# Design review of a minibinder against an SH3b domain-containing protein

The target was an SH3b domain-containing protein, and the sequence used may represent just one domain of it. The binder was a helical minibinder of 94 residues.

Target sequence: MSFTFPTVLRIFVAVLALQAFGAWAQQYVSVTAREANMRSGPGTQHAVQWSLSRGYPLQVLARRGEWLQVRDFERDTGWVHRSLTGKSTHKVVRASVANLRAQPRTGGRLLGRIERGEIVQRLARRGDWVQVQREGGQRGWVASRLLWGG

Starting binder sequence: MKKEKLEKLKEKIDDLLMDNGKQYYKKGLSEDEVIAKLVSRKRLMFLMARYLSVYYGKDFKEFTDSLVMKVLREYAKAFIKKNPKIFEEVKKEN

Backbone model:
């Protein structure tokens, strides 16, 4: 038995490796509060740059204490308090217009069109198609490439 | 049709101004603070940029955030002035 690297240390190293692997993956969050301020710095003393709606998807760039440095689909960056965010549940339409279809295919019946910047709840994924729900409750399929977020 | 698109976009903008404006007044924000908060809403900015794009027949990327925010600010001021009874309904608790 080697006393230089005990079993506890090997478990600790494995946990750190798993955490490091997770850090390599792009981390997305969604705003869970009705409104979240995206600020110029990590703290409530910093000016509000943008006010973000529930569901708004954000890419996490860094963390400082209770503050997340984030980027949105427009490449704007700022800081949000992590308590106002949670796991990725929504995407945003990044295309100028996205077709909402009844089936997950190009020939699927057109239910409507979603404009850039609309936040949609992610329900499911089938290949290159994402099933979404709009704020009004309408459900349908959107090509994954037209959406942004996790 | 251009006119139909503009009407739908205006409805979406007005609905968001109403909903968010009521919420801000409930929180006790002054009219100036409400307007400042409204123009910082990314969703409202996107809709206004789209409205301008349709109105002028230009790509929405041709409108700077500064220009769009100025237009949205003036629109929000006018909207509040035209709808004073909304705030009477919301401020019944005062």
């Amino acid at each position: 038995m080697s006393f230089t690297f005990p079993t506890v240390l090997r478990i600790f190293v494995a946990v750190l490796a798993l955490q490091a692997f997770g850090a390599w993956a792009q981390q997305y969050v969604s705003v869970t509060a009705r409104e979240a301020n995206m600020r110029s710095g990590p703290g409530t003393q910093h000016a509000v740059q943008w006010s973000l709606s529930r569901g708004y998807p954000l890419q996490v760039l860094a963390r400082r204490g209770e503050w997340l440095q984030v980027r949105d689909f427009e490449r704007d960056t700022g800081w949000v308090h992590r308590s106002l965010t949670g796991k990725s549940t929504h995407k945003v339409v990044r295309a100028s217009v996205a077709n909402l279809r009844a089936q997950p295919r190009t020939g699927g019946r057109l239910l409507g069109r979603i404009e850039r910047g609309e936040i949609v709840q992610r329900l499911a994924r089938r290949g290159d198609w994402v099933q979404v729900q709009r704020e009004g409750g309408q459900r349908g399929w959107v090509a994954s490439r037209l959406l942004w977020g996790g | 049709m251009k006119k139909e698109k503009l009407e739908k976009l205006k409805e979406k903008i007005d609905d968001l101004l109403m909903d968010n404006g009521k919420q801000y007044y409930k929180k006790g924000l002054s009219e100036d603070e409400v307007i400042a908060k409204l123009v910082s809403r990314k969703r409202l900015m996107f809709l206004m940029a789209r409205y301008l794009s349709v109105y002028y027949g230009k790509d929405f990327k041709e409108f700077t955030d500064s220009l769009v925010m100025k237009v949205l600010r003036e629109y929000a001021k006018a909207f509040i002035k035209k709808n004073p009874k909304i705030f009477e309904e919301v401020k019944k608790e005062n």

The site lay mostly on the target's strands, which supplied E35, the stretch from Q49 to S53, D72 and D76, with R34, F73, E74 and R116 in loops. All structures and binding outcomes described here were computed by a model, and none was measured. Each variant was built on the running best and compared with it.

## Helix 1 and the loop facing target E35

The first variant changed Q to R at position 23, in binder helix 1, where the glutamine had rested against target R34. The prediction placed it above the running best, at that point the starting design. The arginine still lay against R34, despite their like charges, and added a salt bridge to target E35. Elsewhere, binder K5 paired with target E115, binder D19 paired with target R34, and binder R50 settled against E115. The new bridge to E35 plausibly helped seat the whole binder, and R23 was carried forward.

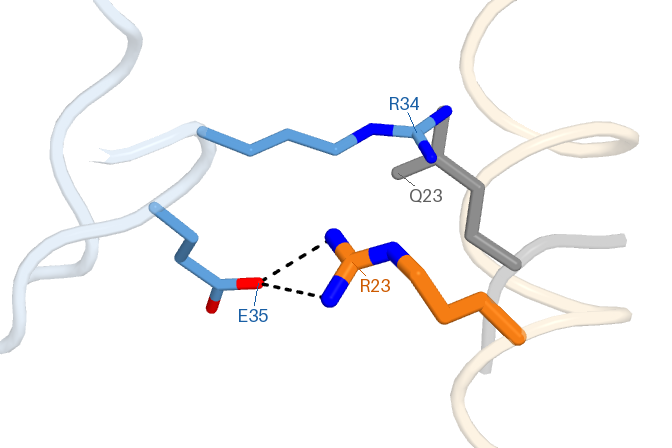
Q to R at position 23 beside target R34 and E35, with the old side chain in gray, the new one in orange and target residues in blue. Here and below, any dashes link polar atoms that lie close in one sampled model; the text counts only contacts that most of the models share.

Next came R to S at position 41, in the loop between binder helices 2 and 3. The arginine had lain against target E35, formed a salt bridge with it, and hydrogen-bonded to target S51 and S53. In comparison to the running best, this variant showed a large loss of predicted affinity. The model could not place it reliably. Serine lacks arginine's reach and charge, which may have mattered in this particular sequence.

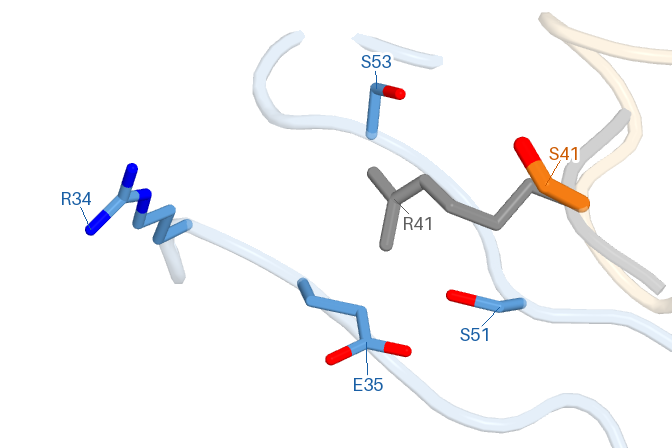
R to S at position 41, with target R34, E35, S51 and S53.

Binder position 23, whose arginine touched target R34 and bridged to E35, was then changed from R to K. With this mutation, the modelled affinity fell sharply, and no dependable binding arrangement emerged. Positive charge alone was evidently not enough. Arginine's flat guanidinium group can stack against another arginine while bonding to a carboxylate, which lysine's amine is poorly suited to do.

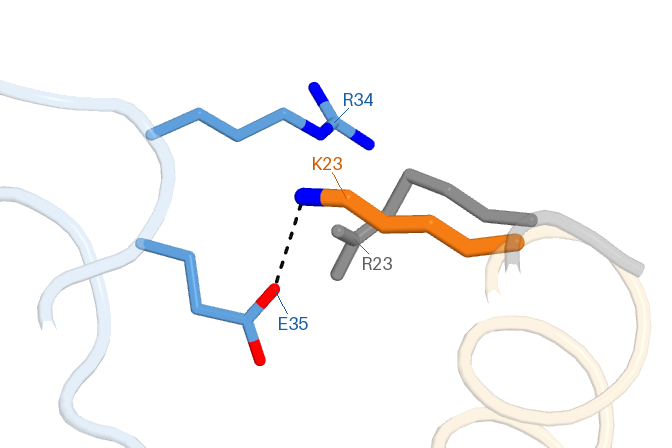
R to K at position 23, with target R34 and E35.

## The central strand and its acidic neighbors

The mutation K to M at position 42 altered the start of binder helix 3. The lysine had lain against target W50, L52 and Y56, made a backbone hydrogen bond with S51, and formed salt bridges with D72 and D76. Once methionine was introduced, the design became a far weaker binder in the prediction, with no settled position on the target. Methionine offers a similar long, flexible chain without the charge, so the pairing with the aspartates was probably essential.

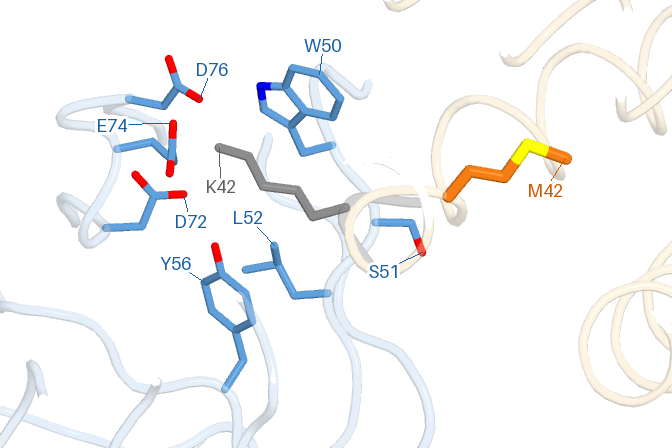
K to M at position 42, laid onto the earlier design's pose, with target W50, S51, L52, Y56, D72, E74 and D76.

Another variant changed R to H at position 41, replacing the binder arginine that reached target E35, S51 and S53. Carrying histidine, the design was expected to bind more weakly than the running best. The ring only grazed S51 and S53, and the bridge to E35 was gone. A shorter, mostly neutral side chain apparently did not make up for those contacts in this background.

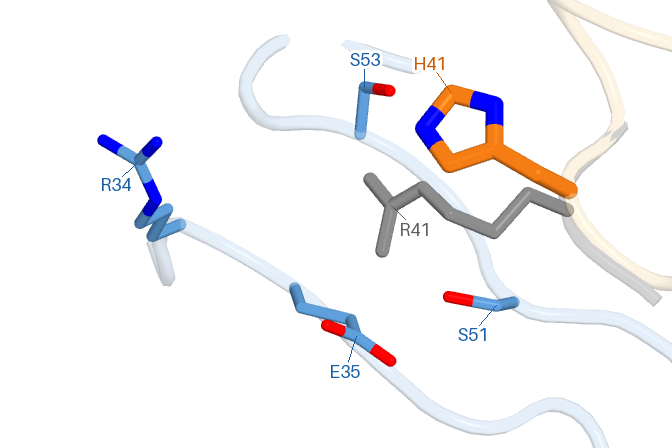
R to H at position 41, with target R34, E35, S51 and S53.

In binder helix 2, K to D at position 37 replaced a lysine that bridged to target E35 and hydrogen-bonded to target N37. The verdict on this variant was weaker predicted binding. The aspartate kept no lasting contact with the target. Binder Y24 also lost its hold on E35, and binder R41 lost its hydrogen bond to target S53. A negative charge near E35 likely repelled it and unsettled the surrounding network.

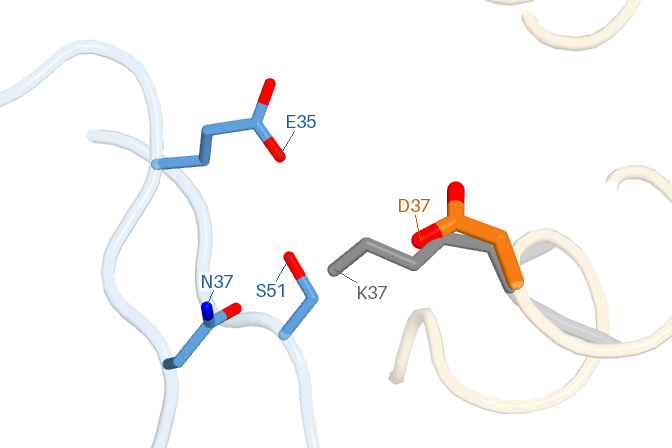
K to D at position 37, with target E35, N37 and S51.

The following variant changed K to Y at position 42, where the binder lysine ran past target W50, L52 and Y56 to D72 and D76. The calculation put it far below the running best and gave no trustworthy complex. Tyrosine's hydroxyl can donate a hydrogen bond, but a bulky neutral ring was presumably a poor substitute for a slender cation beside the aspartates.

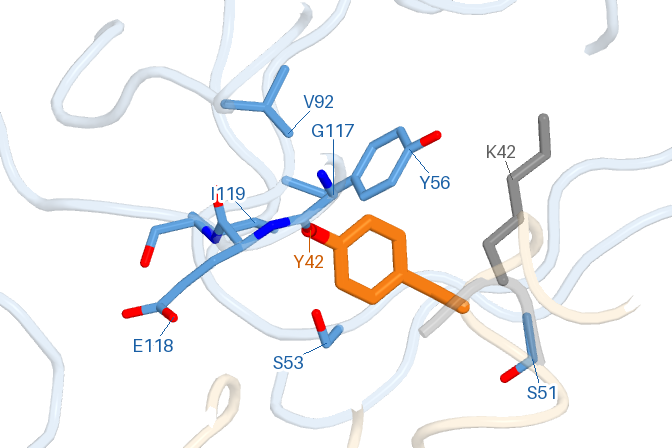
K to Y at position 42, with target residues including S51, S53, Y56 and G117.

Back in binder helix 1, Y to T at position 24 replaced a ring that leaned on target E35 and hydrogen-bonded to it. Relative to the running best, computed affinity dropped steeply, and the binder's placement became uncertain. Threonine retains a hydroxyl but holds it close to the backbone, probably too far from E35, and offers much less surface for packing.

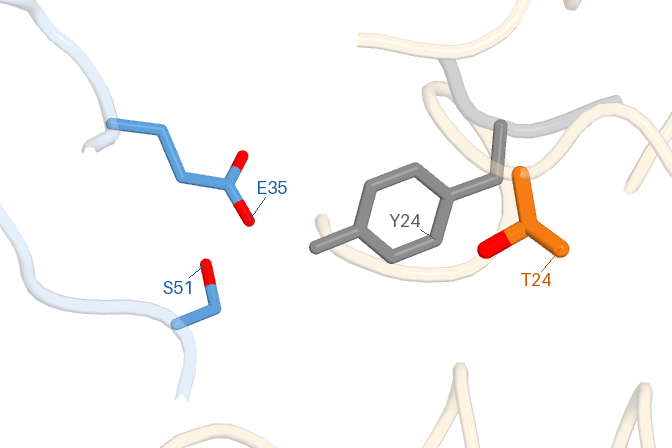
Y to T at position 24, with target E35 and S51.

## Along helix 3

The mutation R to L at position 43 replaced a binder arginine that formed a salt bridge with target E135. With leucine there, predicted affinity fell. The new side chain only brushed target S53 and G117, while binder K42 lost contact with target Y56 and binder M69 with target W50. Losing the bridge may have let the binder shift enough to loosen its packing elsewhere.

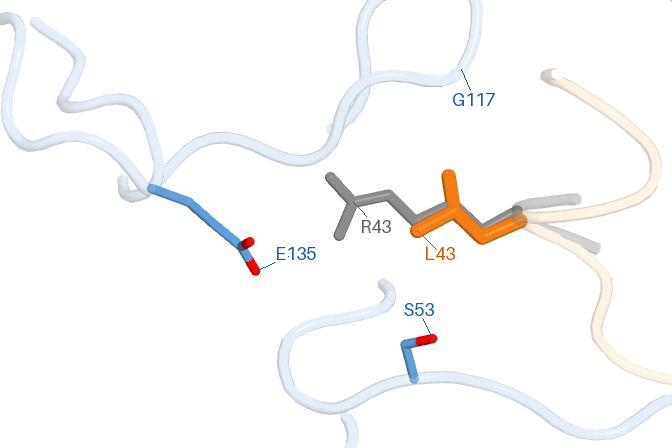
R to L at position 43, with target S53, G117 and E135.

The same binder arginine, the partner of target E135, was next mutated from R to I at position 43. The design became a much weaker binder in the model, which found no convincing way to dock it. Like leucine, isoleucine cannot pair with E135. Its branching next to the backbone also suits helices less well, which might explain the larger loss.

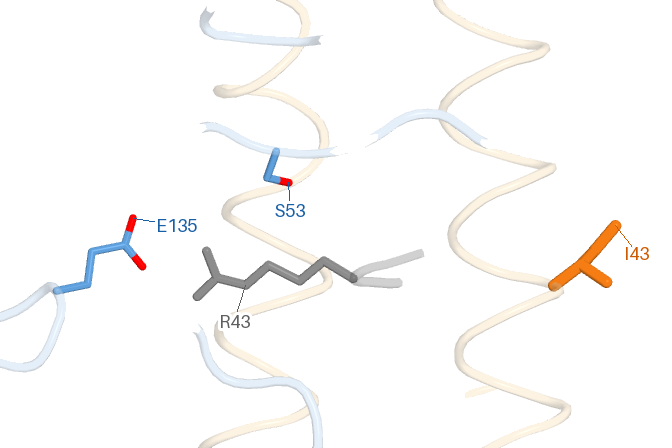
R to I at position 43, laid onto the earlier design's pose, with target S53 and E135.

Then K to F at position 42 replaced the binder lysine that combined packing on target W50, L52 and Y56 with bridges to D72 and D76. This variant was expected to bind far more weakly than the running best, and its pose was unreliable. Methionine, tyrosine and phenylalanine differ in shape but all lack positive charge, making the lost salt bridges the simplest shared explanation.

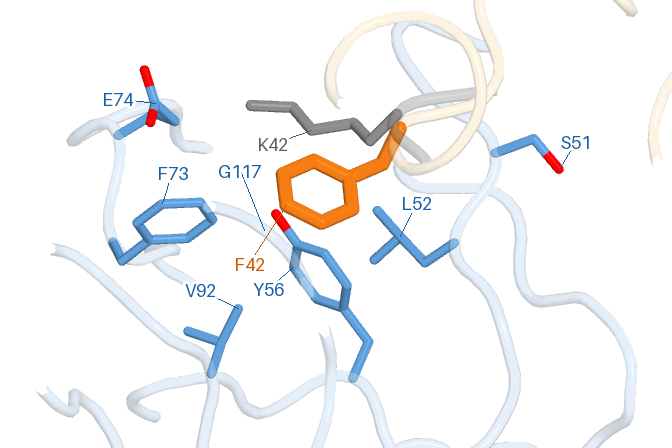
K to F at position 42, with target residues including S51, L52, Y56, F73 and E74.

Further along binder helix 3, R to T at position 50 replaced an arginine that lay against target E115 and formed a salt bridge with it. This variant was predicted to bind about as well as the running best and was not kept. Threonine made only faint contact with E115. The bridge therefore seemed to contribute little, perhaps because it was exposed to water or because binder K5 could also pair with that glutamate.

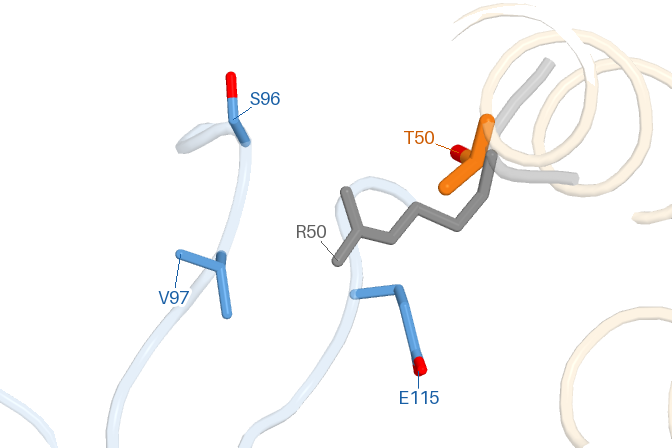
R to T at position 50, with target S96, V97 and E115.

## Helix 2, helix 4 and the loop at position 41

At the end of binder helix 2, S to D at position 40 changed a residue whose backbone hydrogen-bonded to the backbone of target S51. The prediction ranked this variant far below the running best. The backbone bond survived, but the salt bridges from binder K5 to target E115 and from binder K37 to target E35 disappeared. A larger, negative side chain near this acidic surface may have disturbed how the binder sat.

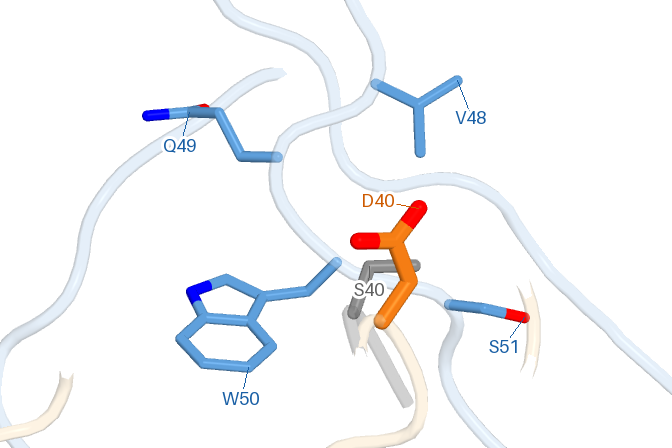
S to D at position 40, with target V48, Q49, W50 and S51.

In binder helix 4, L to E at position 67 changed a residue with no persistent target contact. Compared with the running best, this variant showed a gain in predicted affinity. The glutamate also stayed clear of the target, and the only change noted elsewhere was that binder R50 stopped packing against target E115. The contacts did not explain the gain, though an effect on the binder's own fold was possible. E67 was carried forward alongside R23.

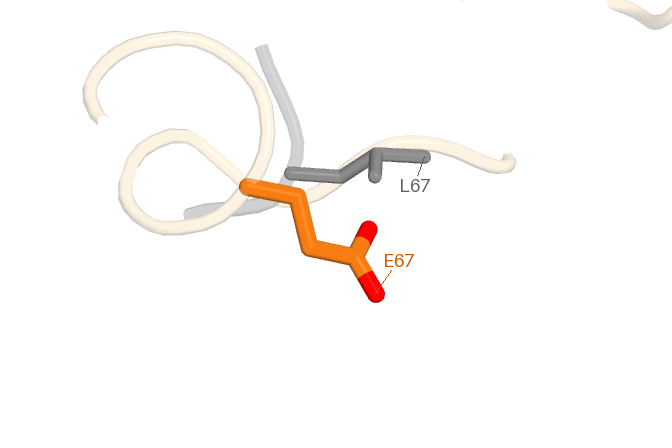
L to E at position 67, with no target residue close enough to be drawn.

The mutation R to S at position 41 was then tested on the binder carrying E67, in which the arginine bridged to target E35 and hydrogen-bonded to target S53. With serine, the modelled affinity rose, and the variant became the running best. Serine made only slight contact with target S51, while binder R50 regained its packing against target E115.

This mutation had caused a large predicted loss before E67 was present, so its effect depended on the background. In the E67 design, R41 had already given up its packing on E35 and its bond to S51, and may have been easier to spare. The contacts did not fully explain the reversal.

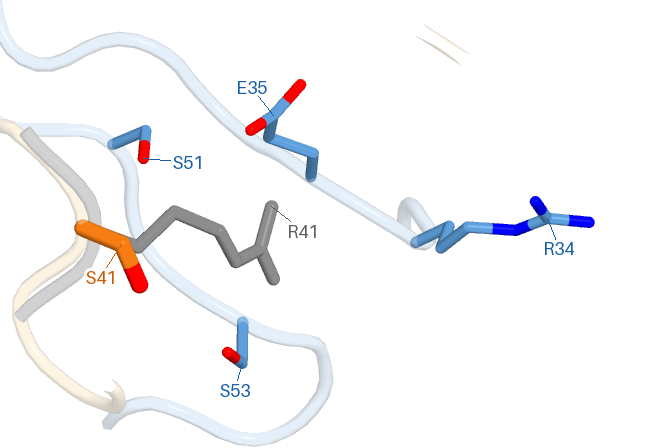
R to S at position 41 in the binder carrying E67, with target R34, E35, S51 and S53.

## What this target wants from a binder

The best design overall combined Q to R at position 23, L to E at position 67 and R to S at position 41. It was predicted to bind far better than the starting design, with a confidently modelled interface.

Final binder sequence: MKKEKLEKLKEKIDDLLMDNGKRYYKKGLSEDEVIAKLVSSKRLMFLMARYLSVYYGKDFKEFTDSEVMKVLREYAKAFIKKNPKIFEEVKKEN

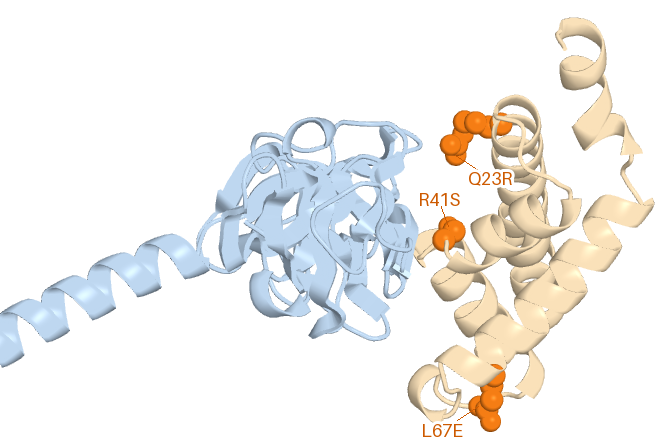
The final complex, with the target in pale blue, the binder in pale orange and side chains that differ from the start as orange spheres.

The predictions favored positive side chains directed at the target's acidic residues. Binder position 42 needed lysine, whose chain lay along target W50, L52 and Y56 and whose charge met D72 and D76. Target E35 was best served by arginine at binder position 23, tyrosine at 24 and lysine at 37, and target E135 by arginine at binder position 43. Binder positions 40 and 42 also bonded to target S51 through their backbones, with serine preferred to aspartate at 40.

Nonpolar packing came from binder M45 and M69 on target W50, binder F46 on target F73, E74 and G117, and binder F60 on target S96 and R116, although none of these binder positions was varied. Binder position 50 tolerated threonine. Glutamate was favored at 67, away from the target, and serine at 41 was favored only alongside it.

The predictions argued against acidic residues at binder positions 37 and 40, uncharged hydrophobic or aromatic residues at 42 and 43, lysine at 23 and a short side chain at 24. They also favored retesting a mutation after the rest of the binder had changed, even at a position that did not touch the target.